Mutating a nanobody against PqqD

The starting design was a 123-residue nanobody modelled against the strands and a neighbouring helical surface of coenzyme PQQ synthesis protein D (PqqD) from Desulfocapsa sulfexigens.

Target sequence: MIIKTQVYKLSKDVLRQEIDGETVLLDMKSENYFGLNDVGSHVLEMLQDGSNLDSLVSHLLSIYEIGKQQLEIDITELLQQLLDAGLISPS

Starting design: QVQLQESGGGLVQAGGSLRLTCALSERIDSFRLVGWFRQPPGKEREFVASLRPSSGSTHYTDSVKGRFTISRDNAENTLYLQMNSLKTEDTAVYYCAALRRFTRDSYLDGFYWGQGTQVTVSS

Here is the predicted structure of the unmutated complex.
Amino acid sequence: MIIKTQVYKLSKDVLRQEIDGETVLLDMKSENYFGLNDVGSHVLEMLQDGSNLDSLVSHLLSIYEIGKQQLEIDITELLQQLLDAGLISPS
Amino acid sequence: QVQLQESGGGLVQAGGSLRLTCALSERIDSFRLVGWFRQPPGKEREFVASLRPSSGSTHYTDSVKGRFTISRDNAENTLYLQMNSLKTEDTAVYYCAALRRFTRDSYLDGFYWGQGTQVTVSS
């Protein structure tokens, strides 16, 4: 469950690689690979240093032409997917 | 369920060539990225080559540039890796991989993988 003010940070066991504009993640523990779309790649950059949902949404609104409510839904779902896959953790 | 099956591996002398084939159970155009990874003995799986079906663009890891060529046959739902000027360090299990385009509901996609085909390059 994603908490708006909770800081989340990319796991140290996750490696990033760029392949033809796609961000690809390798979880070294599970050896699973994941792909991120453009928005997901930007979120990941912010999660390297730690970020919460409010900060992510505020920053992304300055970049993408998406309604705030829809962006909050999308990023909450993305953070939940990353958390479930073990790629991020509460910090 | 997406299925990928590699073939064409084997034993080859250094300087030789092999062509790997990957049969996909779905149209290549339904994926946003397809490609080849490899796992050398005792090492982690690493990226080799990719192809973006929508544009036809290709990307290669530095160690294989100029020697390997990724290509496809859409009619046969088949991805290829032509490997020329093979070196002993190319010895690995080679995996076909595909990243499906999902609906807007997914920002994070897992790769689909084949079972792998062994390539052994002898000196």
């Amino acid at each position: 469950m994603i908490i708006k003010t909770q800081v989340y940070k990319l796991s140290k066991d996750v490696l990033r690689q760029e392949i033809d504009g796609e961000t690809v993640l390798l979880d070294m523990k599970s050896e699973n690979y994941f792909g991120l779309n453009d928005v997901g790649s930007h979120v990941l950059e912010m999660l390297q240093d730690g970020s919460n949902l409010d900060s992510l949404v505020s920053h992304l609104l300055s970049i993408y032409e998406i309604g705030k409510q829809q962006l909050e839904i999308d990023i909450t779902e993305l953070l939940q997917q990353l958390l479930d896959a073990g790629l991020i953790s509460p910090s | 369920q997406v299925q990928l099956q590699e073939s064409g591996g084997g034993l080859v002398q250094a300087g030789g060539s092999l062509r790997l084939t990957c049969a996909l159970s779905e149209r290549i155009d339904s994926f946003r990225l397809v490609g080849w990874f490899r796992q050398p003995p005792g090492k982690e799986r690493e990226f080799v080559a990719s192809l973006r079906p929508s544009s036809g663009s290709t990307h290669y890891t530095d160690s294989v540039k100029g020697r390997f060529t990724i290509s496809r046959d859409n009619a046969e739902n088949t991805l290829y890796l032509q490997m020329n000027s093979l070196k002993t360090e190319d010895t690995a299990v080679y995996y076909c991989a595909a990243l499906r385009r999902f609906t807007r509901d997914s920002y994070l996609d897992g790769f689909y993988w084949g079972q792998g085909t062994q390539v052994t390059v002898s000196s």

Every structure and binding outcome here came from prediction, and none was measured. Numbering is sequential along each chain and follows no antibody scheme.

The binder's CDR3 ran alongside the target, with Y107, D109 and F111 making backbone hydrogen bonds to target N37, G35 and Y33, respectively. Binder R32, R52, S57 and H59 gathered around the target's acidic D20 and E22, while framework residues covered target I19 and Y33.

Candidate 1. R32->Q and Y107->S replaced a binder arginine that paired with target E22 and a tyrosine that lay against target N37, V39, D74 and L78. Predicted affinity fell. No reliable pose emerged, and the loss of either the charge or the ring could have been responsible.

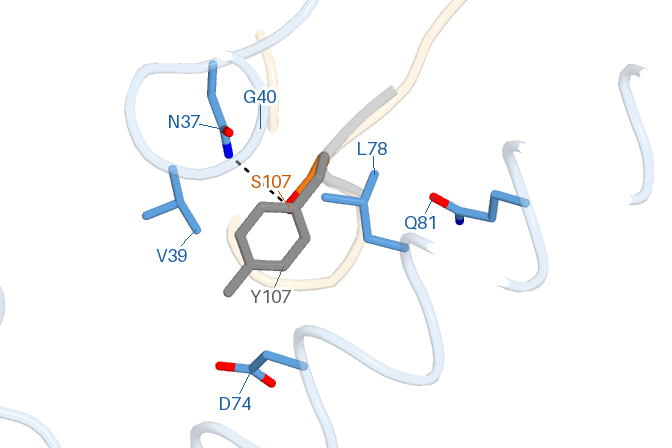
Y107->S near target N37, V39, D74 and L78, with the old side chain gray, the new one orange and target residues blue. These views use one predicted model apiece and draw its polar contacts as dashes; the discussion ignores those that don't recur across predictions.

Candidate 2. R32->L alone changed the binder's salt-bridge partner for target E22. The mutation was predicted to diminish binding. The complex could not be modelled with confidence, but the result suggested that a hydrophobic side chain was a poor substitute for a positive charge beside this carboxylate.

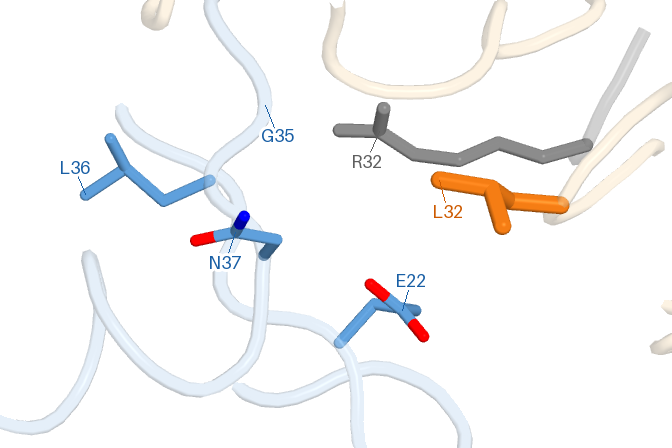
R32->L near target E22, G35, L36 and N37.

Candidate 3. S50->T was paired with L108->G. Binder S50 only grazed target I19, whereas L108 nestled among target F34, L36, Q81 and L82. This candidate was predicted to bind more weakly, and its placement was uncertain. Glycine may have left that largely hydrophobic patch uncovered and loosened CDR3.

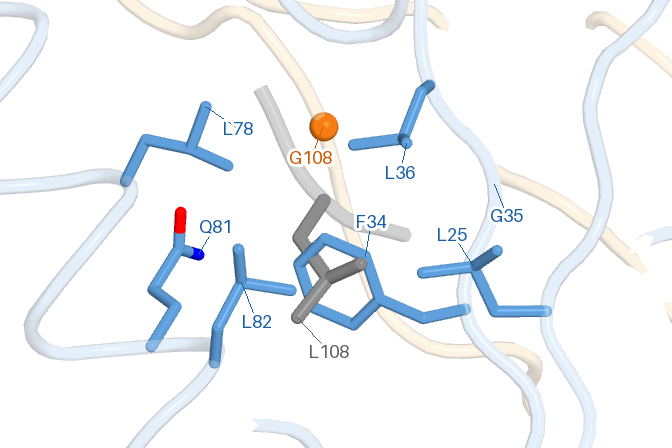
L108->G near target F34, L36, Q81 and L82.

Candidate 4. S57->D and R104->K altered a binder serine that hydrogen-bonded to target D20 and an arginine with no lasting target contact. Predicted affinity fell. There was no dependable pose to inspect, though repulsion between the new aspartate and target D20 was a plausible cause.

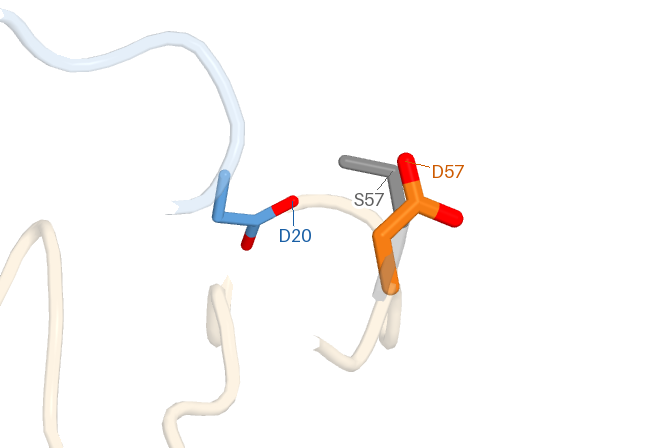
S57->D near target D20.

Candidate 5. S50->D changed the binder serine at the edge of target I19, and F111->Y changed the ring resting on target V24, Y33 and F34. The pair was predicted to diminish binding and left the pose unresolved. An extra acid near target D20 or a hydroxyl in a packed site might each have been costly.

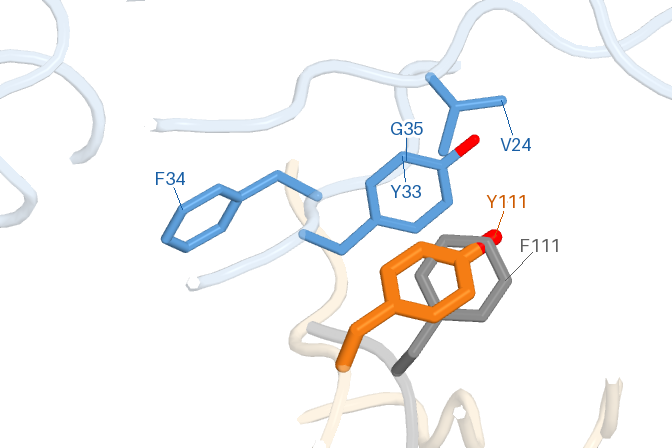
F111->Y near target V24, Y33, F34 and G35.

Candidate 6. S50->T, beside target I19, came with L108->F, in the patch formed by target F34, L36, Q81 and L82. Predicted affinity was about unchanged, so the starting design remained the best design so far. Binder T50 pressed against I19, and F108 kept the leucine's contacts while reaching target L78, A85 and L87, for no net benefit. Candidate 3 differed only in having glycine at 108, which pointed to a need for hydrophobic bulk there.

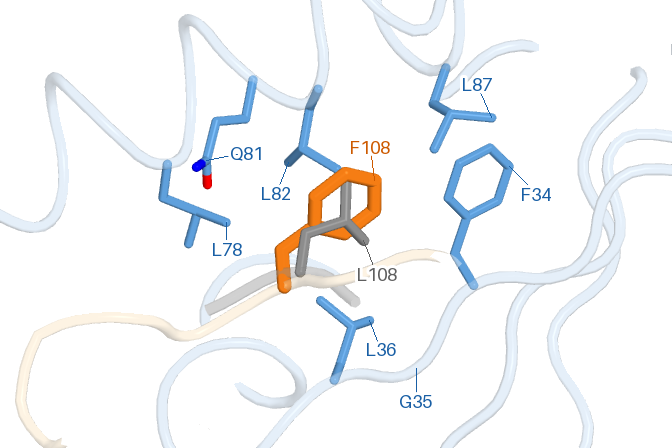
L108->F near target F34, L36, L78, Q81, L82 and L87.

Candidate 7. R104->Q and Y107->H replaced the binder arginine that lacked a steady partner and the tyrosine that hydrogen-bonded to target D74. Predicted affinity rose, and both mutations were carried forward in the best design so far. Binder H107 gave up D74 but kept the backbone bond and the packing against target N37, V39 and L78, and it added a hydrogen bond to N37. A smaller polar ring may have suited this site. Binder Q104 made no steady contact, but a contribution from it could not be excluded.

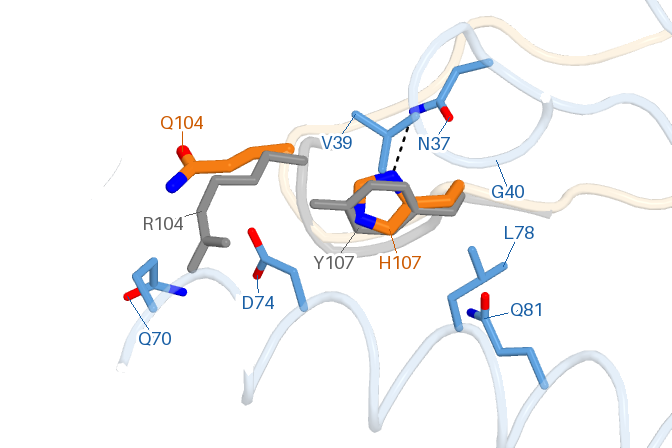
Y107->H and R104->Q, with target N37, V39, D74 and L78.

Candidate 8. R32->T and R52->K changed both binder arginines that formed salt bridges with target E22. R52 also held the side chain and backbone of target D20. The candidate was predicted to bind far more weakly, with no trustworthy pose. Threonine lacks the charge and lysine lacks arginine's broad array of hydrogen-bond donors, so the network around the two acids probably suffered.

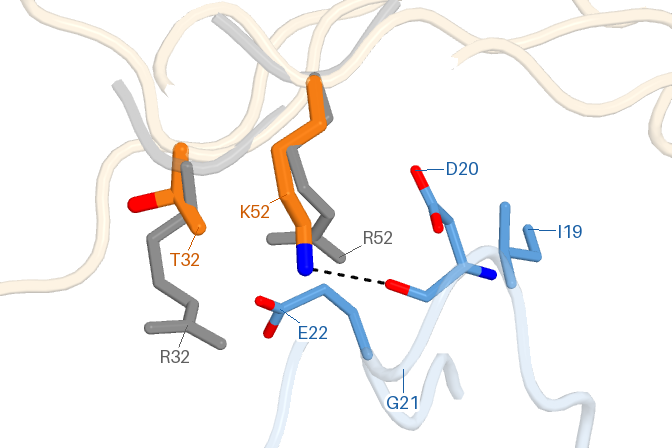
R52->K and R32->T near target I19, D20, G21 and E22.

Candidate 9. L33->Y and F102->M altered a binder leucine touching target I19 and a phenylalanine lying across target G35, L36 and N37. Predicted affinity fell sharply. The new contacts could not be established. Tyrosine may have crowded its site, or flexible methionine may have covered the target less well than a flat ring.

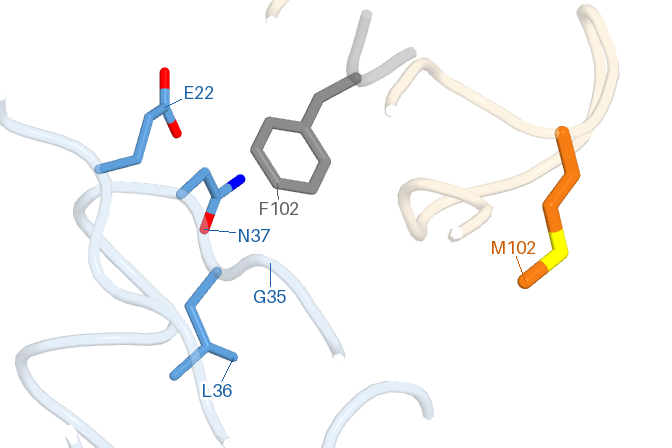
F102->M overlaid on the earlier design's pose, near target E22, G35, L36 and N37.

Candidate 10. H107->L replaced the binder histidine bonded to target N37, and G110->M replaced a glycine that brushed target Y33 and F34. Together they were predicted to diminish binding greatly, and the binder could not be placed reliably. Possible causes were leucine's inability to make a side-chain hydrogen bond and a lack of room for methionine.

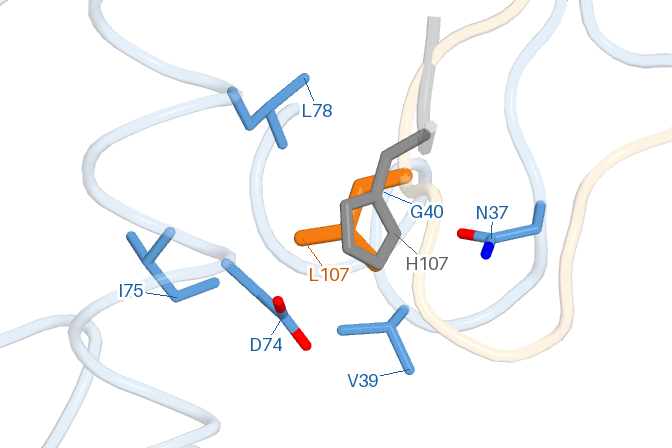
H107->L near target N37, V39, D74 and L78.

Candidate 11. R32->H and H107->Y changed the binder's salt-bridge partner for target E22 and its hydrogen-bond partner for target N37. The candidate was predicted to bind more weakly. Binder H32 touched and hydrogen-bonded to E22 without a salt bridge, while Y107 regained target D74 and lost the extra bond to N37. Either exchange could have outweighed any relief from binder E44 no longer sitting close to the like-charged target E31.

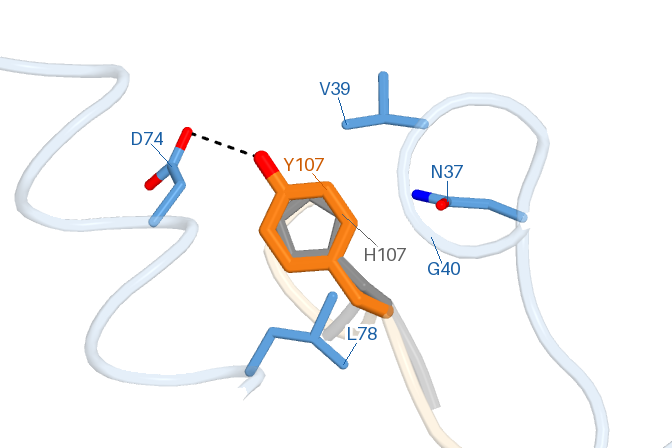
H107->Y near target N37, V39, D74 and L78.

Candidate 12. L33->I and F102->V put beta-branched side chains at the binder positions that touched target I19 and target G35 to N37, respectively. Predicted affinity fell steeply, and no convincing pose was found. Valine was probably too small to replace the ring, although, as in candidate 9, the effects of the two positions could not be separated.

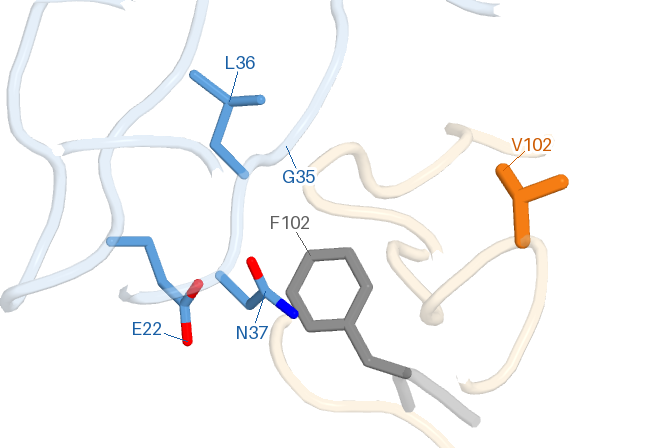
F102->V overlaid on the earlier design's pose, near target E22, G35, L36 and N37.

Candidate 13. D109->E lengthened a binder residue whose contact was a backbone hydrogen bond with target G35. This single mutation was predicted to boost binding greatly, and the candidate became the best design so far. E109 made the same bond, so its own contacts did not explain the gain. Elsewhere, target D20 gained a hydrogen bond from binder S50 while losing one from S57 and its salt bridge with R52. Binder F37 shifted from target Y33 to I19, and binder R45 settled against Y33. The nanobody may have seated itself a little differently.

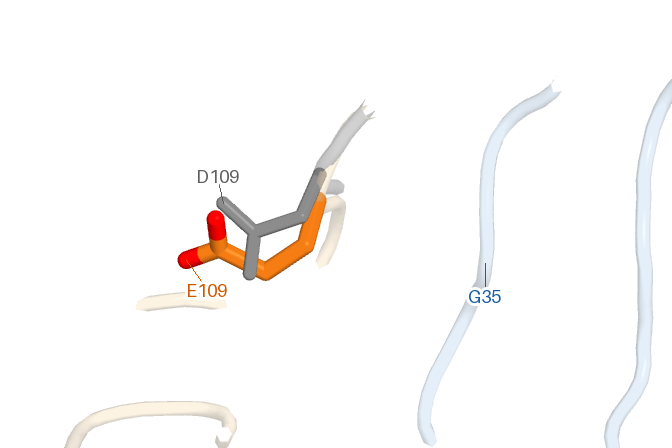
D109->E near target G35.

Candidate 14. F102->P and H107->Y replaced the binder ring over target G35, L36 and N37 and the histidine bonded to N37. The candidate was predicted to bind much more weakly. P102 made no steady contact, Y107 again traded the extra N37 bond for target D74, and binder S106 lost its backbone bond to N37. The contacts around target D20 also reverted to their earlier arrangement. Proline probably both removed packing and bent CDR3, though the tyrosine may have shared the cost.

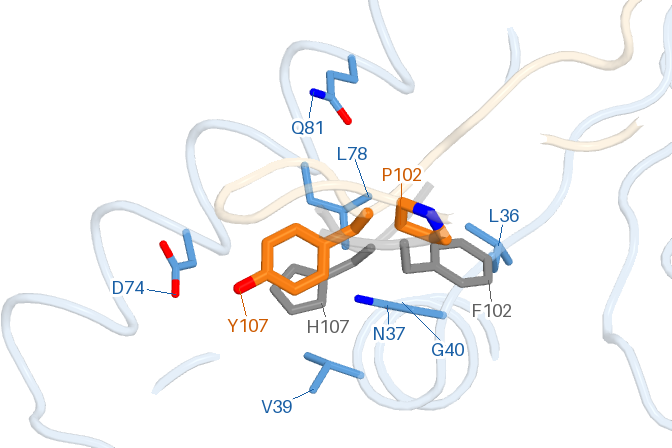
H107->Y and F102->P near target L36, N37, V39, D74 and L78.

Candidate 15. S50->N and G110->S changed the binder serine now bonded to target D20 and the glycine skimming target Y33 and F34. Predicted affinity rose, and both mutations joined the best design so far. Binder N50 kept the hydrogen bond and packing with D20, and S110 rested against F34. Binder R52 also recovered its salt bridge with D20, and L33 met target E22. Modestly larger polar residues seemed to fill these sites better, but neither could be credited alone.

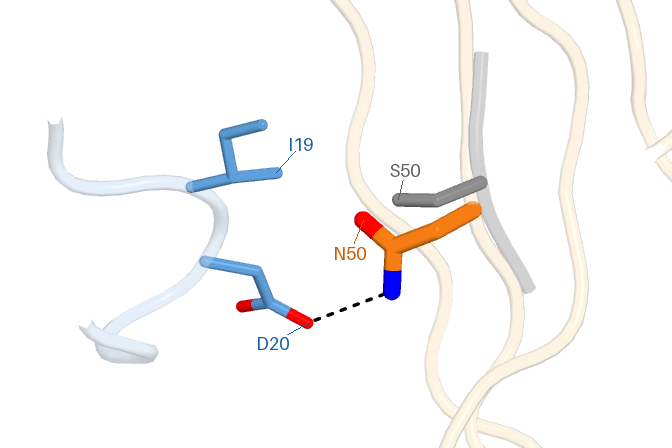
S50->N near target I19 and D20.

Candidate 16. L33->N and D105->N replaced the binder leucine against target E22 and an aspartate close to the like-charged target D74. Predicted affinity fell a long way, and the pose became uncertain. Removing a repulsion would ordinarily be expected to help, so the lost leucine was the likelier cause, although D105 might have supported the shape of CDR3.

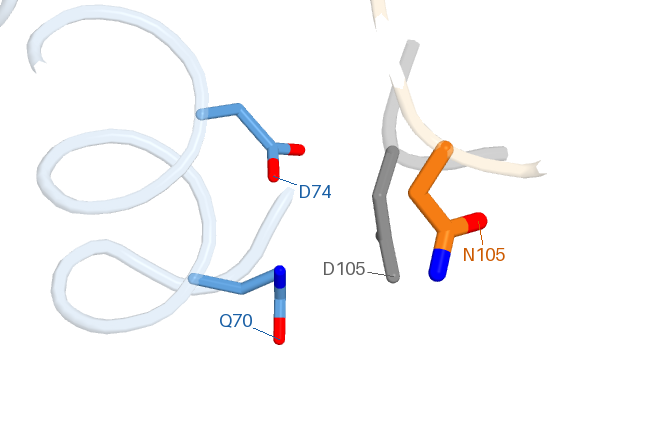
D105->N near target Q70 and D74.

Candidate 15 was the best overall. It carried S50->N, R104->Q, Y107->H, D109->E and G110->S, had a confidently modelled interface, and was predicted to bind far more tightly than the starting design.

Final design: QVQLQESGGGLVQAGGSLRLTCALSERIDSFRLVGWFRQPPGKEREFVANLRPSSGSTHYTDSVKGRFTISRDNAENTLYLQMNSLKTEDTAVYYCAALRRFTQDSHLESFYWGQGTQVTVSS

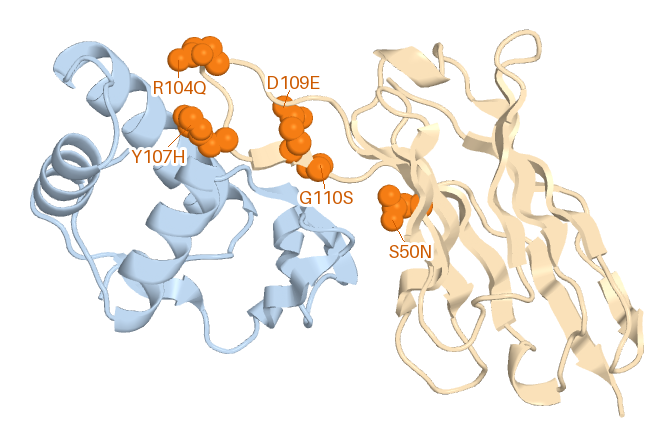
The whole final complex, with the target pale blue, the binder pale orange and the side chains that differ from the start as orange spheres.

Against this target, the predictions favored a CDR3 whose backbone paired with target Y33, G35 and N37. Along it they favored leucine or phenylalanine at binder position 108 and glutamate at 109, the only gain traced to a single mutation. The evidence for histidine at 107, serine at 110 and phenylalanine at 102 and 111 came from paired mutations and was less direct. Around target D20 and E22, they favored binder arginines at 32 and 52, a neutral hydrogen-bonding residue at 50 and leucine at 33. They disfavored candidates that removed positive charge or added acids near that acidic pair, stripped bulk from 102 or 108, or combined a nonpolar residue at 107 with a long side chain at 110.